# Designing a minibinder against an Rhs protein

The target is the type IV secretion protein Rhs from Enterobacterales.

Target sequence: MEQTTEIQEGITRPLTLGEVILARSIFGNSIIYNTVRVHCDSYLPFGLQASHTAMAPNGELWFRRALYRPDFSTTSINRQHIFIHELAHVWQYQHGMWVRSRGLFSWIADYTYRLDGKKRLKDYPMEQQASIIADYFYLKKRGYNEWLTKVGNIINFRGVTDKYITHKYEYTLSNFFKQR

Starting binder sequence: MSSEEYREEIRELLEKFREIIEKLKKSGSESADEEIKDLIGAFAYQLIKSFRYLDPDDAKEVKDEFLKIVQ

Computed backbone of the complex, before any changes:
């Protein structure tokens, strides 16, 4: 039986060992993990963060109690996908790519993307970068067939799906992998 | 949460956001302009992420209402 005790908001904690291991599988050493905090709380004042919207605007992870778990490494792949997506924003923050809130005025933060075999990760908009990383994490963890069933749902890829998709991701992420 | 429940939550949050922005504008505080800008940015970030769970017509309505609030 899943939990019956209501989690109280106001929690701030470091990443768990399991969460660090999970994150290292895709980010390697490119994140300074010991500075990352996970919150069960609203980042926005007055509780304005929606119950199912995760945020990472300041290099830390913010989940409302509906999404928050004490250890994301023991959760479903869907929740791990959300966790990795938000960690991609932590990675962006730590690498100076997230410069204040000014980038938030770009209303063309399309989270869906295609892979053309030519662009590298840095050539994509910031939200698409996080989608690419999280979708590749899913693909590696669950394989092509399961990944394919989730395109249009939690997987944000919108290009041609075929057995060579792993090669396209790895080309796109090649510089990201070299720098981790 | 159902798609309908999520849409209702987003609309409720948007209304609450509008009320808070109005209060900050009326406060006359010297720091209110920066608080308003920070809140607008963070709330917009949330709305962009929410559009993946809204059909296009709902997303457009939410976007248009947000823009009216922040004009």
């Amino acid at each position: 039986m899943e939990q019956t005790t209501e989690i109280q908001e106001g929690i701030t904690r470091p990443l768990t060992l399991g969460e660090v291991i999970l994150a290292r599988s895709i980010f390697g050493n490119s994140i300074i993990y010991n500075t990352v905090r996970v919150h069960c709380d609203s980042y926005l004042p007055f509780g304005l963060q929606a119950s199912h919207t995760a945020m990472a605007p300041n290099g830390e992870l913010w989940f409302r109690r509906a999404l928050y778990r004490p250890d994301f490494s023991t959760t479903s792949i869907n929740r791990q996908h959300i966790f990795i997506h938000e960690l991609a924003h932590v990675w962006q923050y730590q690498h100076g790519m997230w410069v204040r809130s000014r980038g938030l005025f770009s209303w063309i933060a399309d989270y869906t993307y295609r892979l053309d075999g030519k662009k590298r990760l840095k050539d994509y908009p910031m939200e698409q970068q996080a989608s690419i990383i999280a979708d590749y994490f899913y693909l590696k963890k669950r394989g092509y067939n399961e990944w394919l069933t989730k395109v249009g749902n939690i997987i944000n890829f919108r290009g041609v799906t075929d057995k060579y998709i792993t090669h396209k991701y790895e080309y796109t992420l090649s510089n990201f992998f070299k720098q981790r | 949460m159902s798609s309908e429940e999520y849409r209702e939550e987003i609309r409720e949050l948007l209304e609450k956001f509008r009320e808070i922005i109005e209060k900050l504008k009326k406060s006359g505080s010297e720091s209110a302009d920066e608080e308003i800008k920070d809140l607008i940015g963070a709330f917009a970030y949330q709305l962009i992420k929410s559009f993946r769970y809204l059909d296009p017509d709902d997303a457009k309505e939410v976007k248009d209402e947000f823009l009216k609030i922040v004009q």

All structures and effects here are computed rather than measured, each effect coming from a comparison of modelled interfaces.

## Along binder helix 2

What does K49E do to the starting binder?

Result: The predicted effect is positive, and this mutant becomes the parent sequence. K49 packed on target T53 and formed salt bridges with target E86 and E127. E49 sits near those like charges but hydrogen-bonds to target H89, while binder R52 gains a bond to target H85 and binder Y45 reaches target A56 and P57. These gains may outweigh the repulsion.

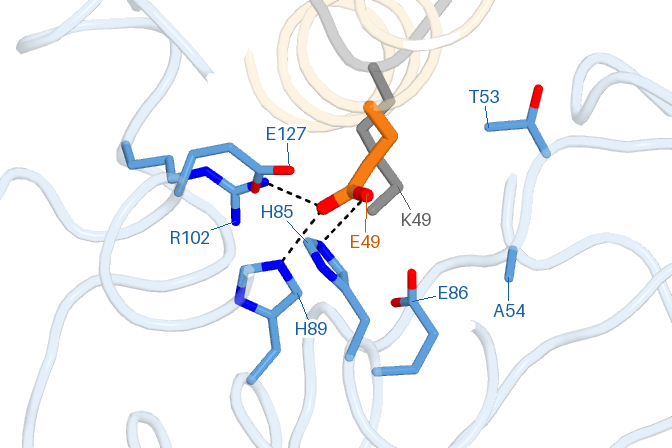
K49E near target E86, H89 and E127, with the old side chain gray, the new one orange and target residues blue. Here and below, any dashes link polar atoms that lie close in one sampled model; only those that persist from model to model count as bonds in the text.

How does the neighbouring change S50E fare?

Result: It is predicted to impair binding severely. S50 only grazed target T53, whereas E50 packs against it and forms a hydrogen bond. However, binder Y6 loses target H52 and T53, and binder E9 stops packing on target S51. The longer side chain may displace helix 1 from this loop.

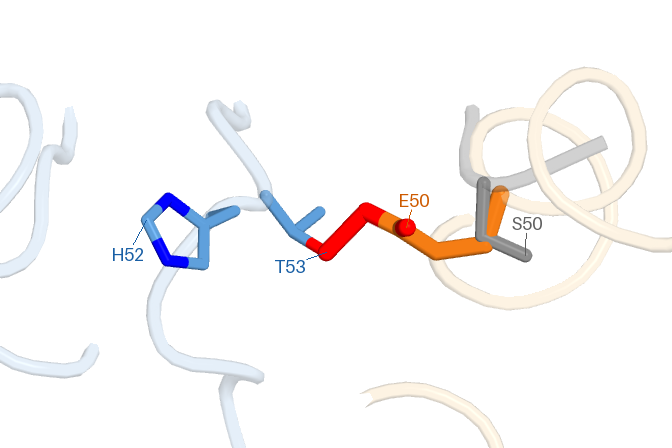
S50E beside target H52 and T53.

What happens with L47F?

Result: The predicted effect is strongly negative. L47 packed on target W107, but F47 finds no lasting contact, and binder F51 loses W107 too. The rigid ring probably fits less well than leucine.

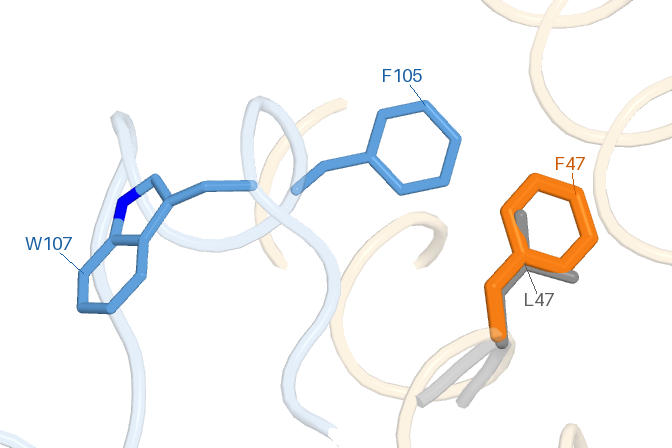
L47F with target F105 and W107.

## Across the binder's helices

What comes of combining Y6H and K16Y in helix 1 with K63W in helix 3?

Result: This mutant is predicted to impair binding greatly. H6 keeps target H52 but loses the hydrogen bond to T53. Y16 still packs on target F46 and L48, without lysine's bond to the F46 backbone. W63 trades target W107 for F105, and binder F66 also leaves W107. Any of these losses could contribute.

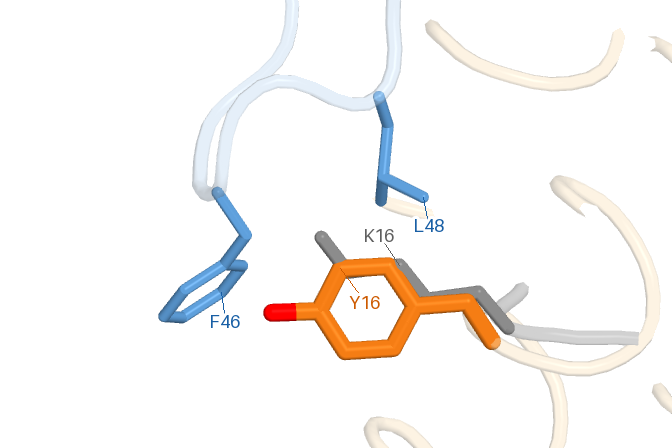
K16Y beside target F46 and L48.

Does Y45F, which removes a hydroxyl from helix 2, matter?

Result: The predicted effect is neutral, and the parent sequence stays. F45 loses tyrosine's hydrogen bond to the target A56 backbone, keeps target M55, A56 and P57, and exchanges V99 for W98. Ring packing seems to matter more than the hydroxyl.

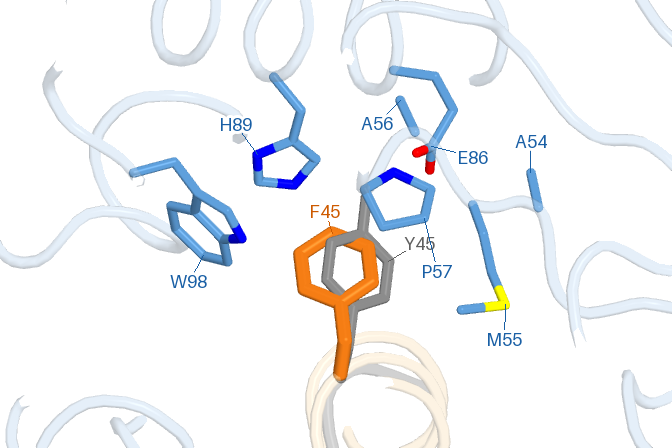
Y45F among target M55, A56, P57 and W98.

What if E49D shortens the acid in helix 2?

Result: A large negative effect is predicted. D49 packs on target T53 and remains near the like charge of E127, but no longer bonds to H89. Binder R52 also loses target H85. Glutamate's reach, rather than its charge alone, appears important.

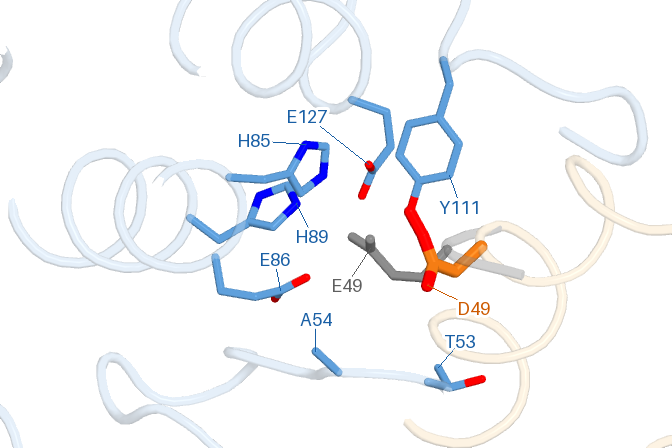
E49D near target T53, H85, H89 and E127.

How do F43L, Y45F and E49A fare together?

Result: The predicted effect is strongly negative, and the binder's placement is too uncertain to describe new contacts. In the parent sequence, F43 packed on target L48 and E49 bonded to target H89. Since Y45F alone was neutral, suspicion falls on the other changes or the combination.

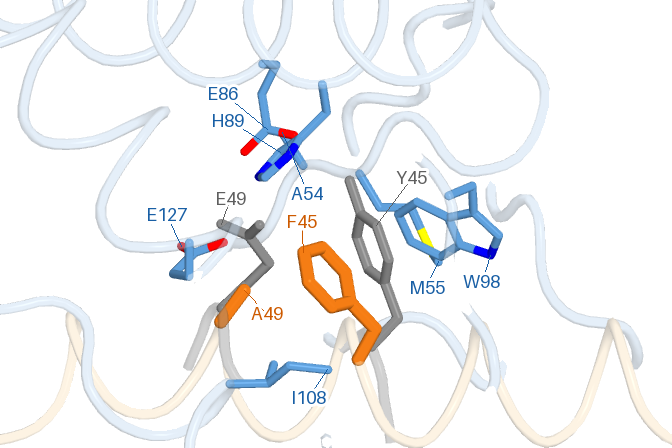
Y45F and E49A with target M55, H89 and W98.

What about K16E and E49R, with L54M in a binder loop?

Result: Together they are predicted to impair binding. R49 forms salt bridges with target E86 and E127 and bonds to the A54 backbone, but lacks the H89 bond. E16 loses target F46 and only brushes L48. Position 54 has no stable contact either way. The new salt bridges apparently cannot offset the losses.

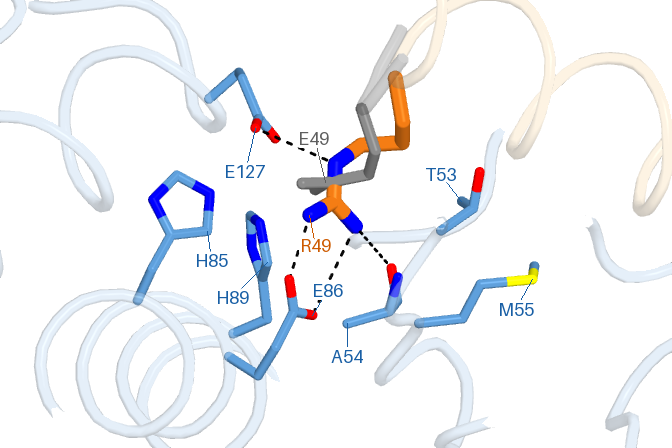
E49R near target A54, E86, H89 and E127.

What does K63L do on its own in helix 3?

Result: The predicted effect is negative. K63 packed on target W107, as lysine's long carbon chain can. L63 shifts to target F105, and binder F51 and F66 both lose W107. Loosened packing around that tryptophan is a plausible cause.

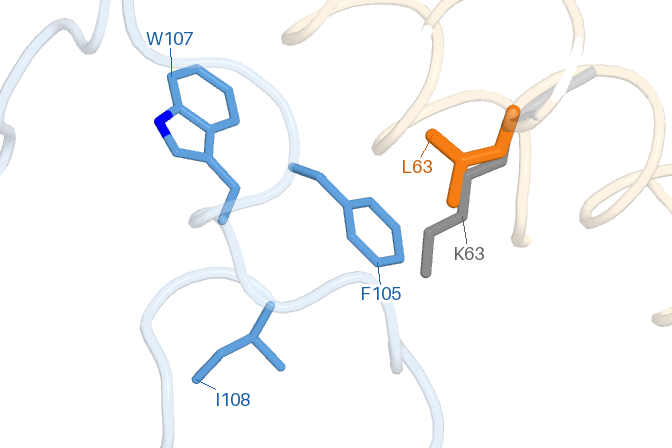
K63L with target F105, W107 and I108.

How does K63V fare alongside E9D and L13R in helix 1?

Result: The trio is predicted to impair binding. D9 retains target A50 and S51 and adds bonds to H52. R13 keeps leucine's packing on target L48 and A50 and bonds to G47, Q49 and S51, but approaches the like charge of target R64. V63 moves from target W107 to I108. Repulsion or lost packing may cancel the added hydrogen bonds.

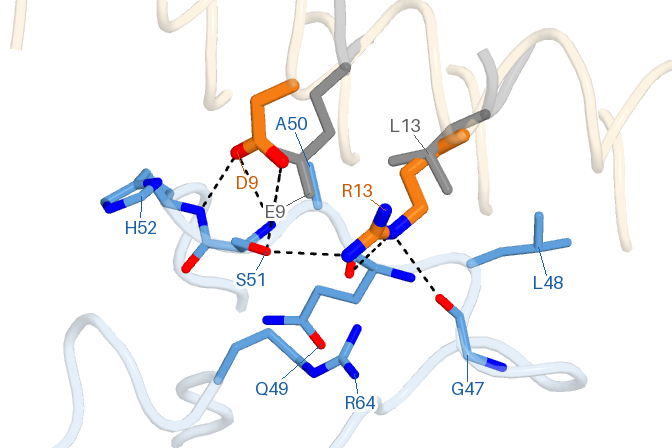
L13R and E9D beside the target stretch G47 to H52, and R64.

What follows from I10A in helix 1 plus Y45M in helix 2?

Result: The effect is predicted to be strongly negative. A10 loses isoleucine's faint contact with target A50. M45 keeps only target P57, giving up M55, A56 and V99. This suggests a need for a ring at 45, although I10A could also destabilize the binder.

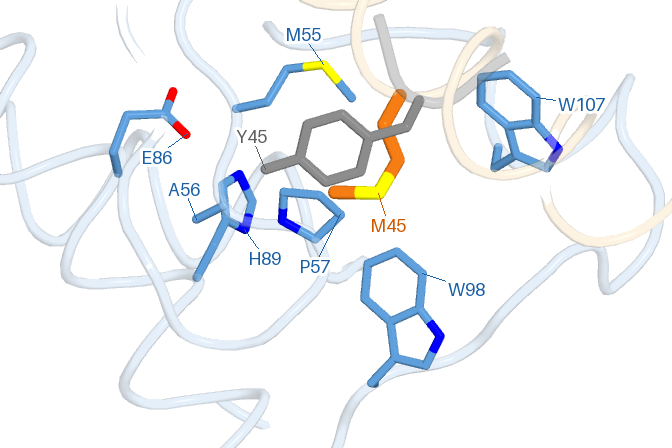
Y45M near target M55, A56 and P57.

What does L67P do near the end of helix 3?

Result: No real change is predicted, and the parent sequence stays. Both side chains only skim target W107. Proline usually disrupts helices, but may cost little so near the terminus.

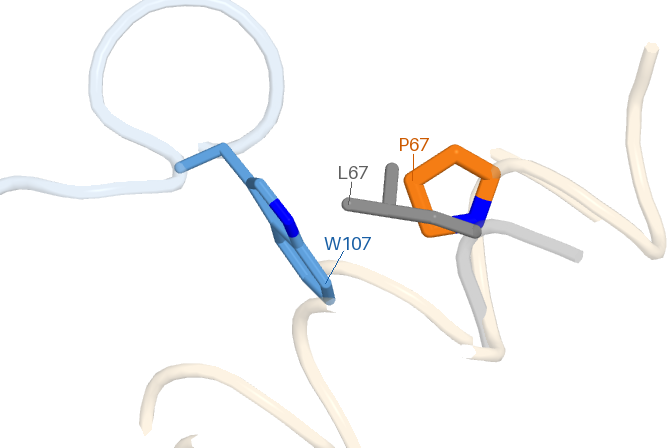
L67P near target W107.

## The middle of helix 2 and the binder's ends

What is the effect of G41E with A42G in helix 2?

Result: The pair is predicted to improve binding and becomes the parent sequence. G41 hardly reached target R100, whereas E41 forms a salt bridge with it and packs on R100, S101 and L104. G42 gives up alanine's packing on target Y43 and L44, while binder D38 and Y45 gain contact with R100. The charge pairing is an attractive explanation, but neither change is tested alone.

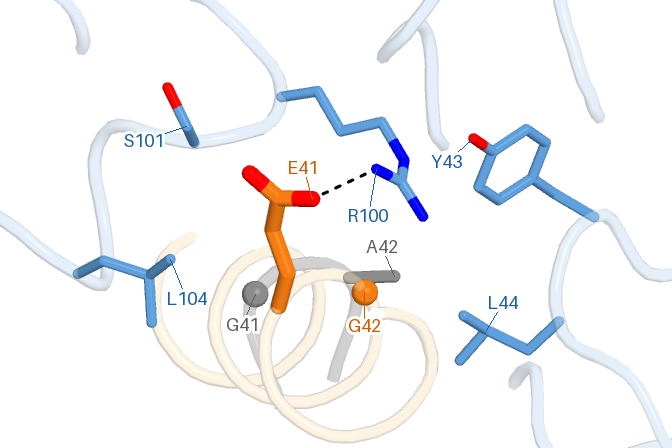
A42G and G41E with target Y43, L44, R100 and L104.

What do M1Y and L67M do at opposite ends of the binder?

Result: Predicted binding is essentially unchanged, so neither is kept. Y1 packs on target H52 as methionine did and adds a bond to S51, while M67 rests more fully on target W107. These peripheral contacts seem to add little.

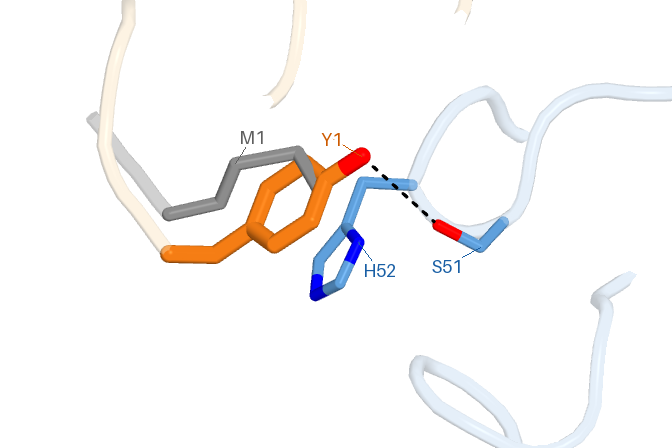
M1Y beside target S51 and H52.

How does E49R fare with I20L in helix 1 and L67E in helix 3?

Result: The predicted effect is negative. R49 bonds to target H89 and bridges to E86 and E127, but loses glutamate's salt bridge with target R102 in this parent sequence. Binder R52 loses its bond to target H85. L20 keeps target F46 but drops L48, and E67 bonds to target W107. The cause is not isolated, but an H89 bond evidently does not guarantee a good prediction.

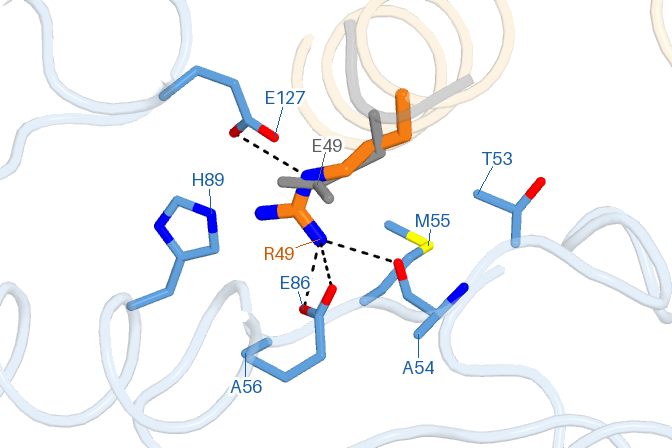
E49R near target A54, E86, H89 and E127.

What happens when G42V and L67F add bulk to helices 2 and 3?

Result: The predicted effect is negligible, and the parent sequence is retained. V42 packs on target Y43, L44 and R100 where glycine made little contact, and F67 packs on target W107. Binder D38 loses its backbone bond to target R100, which may offset the added packing.

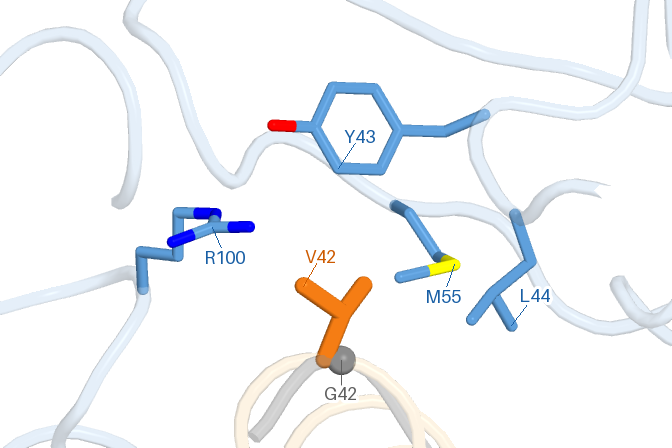
G42V among target Y43, L44, M55 and R100.

## Side chains facing the target's loops

What comes of Y6R, I48V and F66Y, one in each helix?

Result: This mutant is predicted to improve binding and becomes the parent sequence. R6 bonds to the target H52 backbone, replacing tyrosine's contacts with H52 and T53, and binder S50 now bonds to T53. V48 packs on target W107 and E127, where isoleucine touched R102 and A109. Y66 keeps phenylalanine's contact with W107. The smaller valine may seat better, but the credit cannot be divided.

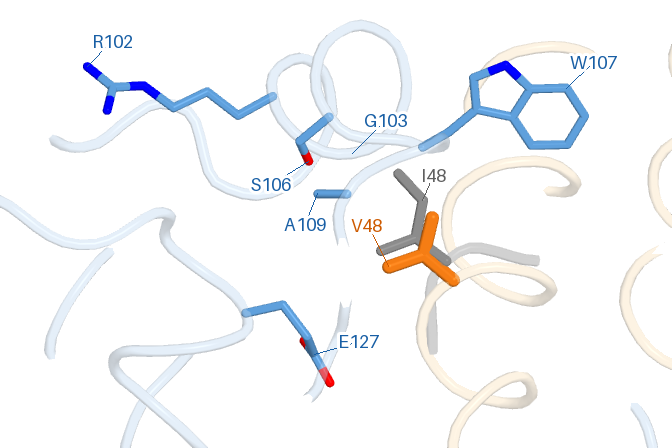
I48V with target R102, W107, A109 and E127.

What does Y45F do in this parent sequence?

Result: The predicted effect is again neutral, and Y45 stays. F45 keeps target P57 and exchanges M55, V99 and the A56 bond for W98 and L104. Binder residues 63, 66 and 67 leave target W107, while V48 and F51 gain target I108 and Y66 gains F105. The new packing may compensate.

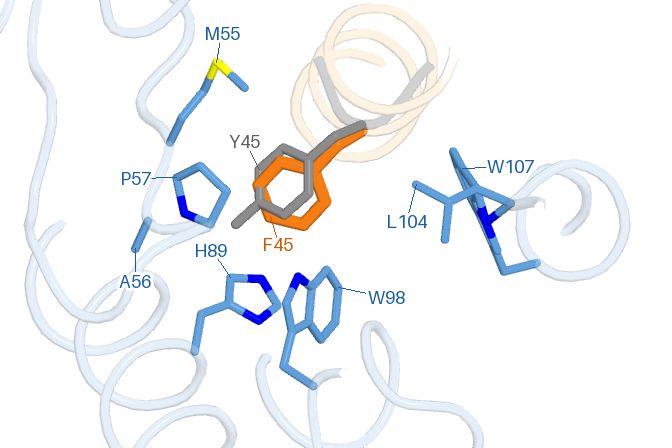
Y45F with target M55, P57, W98 and L104.

## The whole interface

The best design carries Y6R, G41E, A42G, I48V, K49E and F66Y. Its interface is modelled confidently, and its predicted effect relative to the start is strongly positive.

Final binder sequence: MSSEERREEIRELLEKFREIIEKLKKSGSESADEEIKDLIEGFAYQLVESFRYLDPDDAKEVKDEYLKIVQ

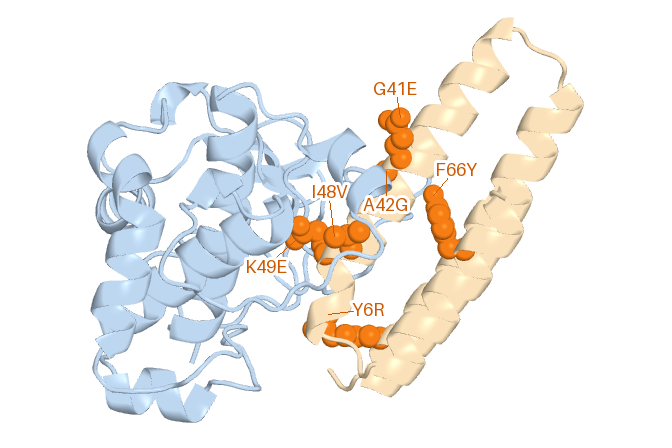
The final complex, with the target pale blue, the binder pale orange and side chains that differ from the start as orange spheres.

Near target H85, E86, H89 and E127, the predictions favor glutamate at binder 49, with R52 supplying the salt bridges. Lysine and aspartate at 49 fare worse, as do the combinations containing arginine or alanine. Against target P57 and its neighbours, they favor an aromatic ring at binder 45, with the hydroxyl optional.

Along target F46 to T53, the favored design uses nonpolar L13, F17 and I20 for packing, and R6, E9, K16 and Q46 for backbone hydrogen bonds. It surrounds target W107 with V48, F51, K63 and Y66. E41 with G42 is also favored, although the final model shows E41 packing on target L104 without the R100 salt bridge.

The predictions argue against glutamate at binder 50, phenylalanine at 47 and replacing K63 with a hydrophobic residue, and they show little reward for extra contacts at positions 1 and 67.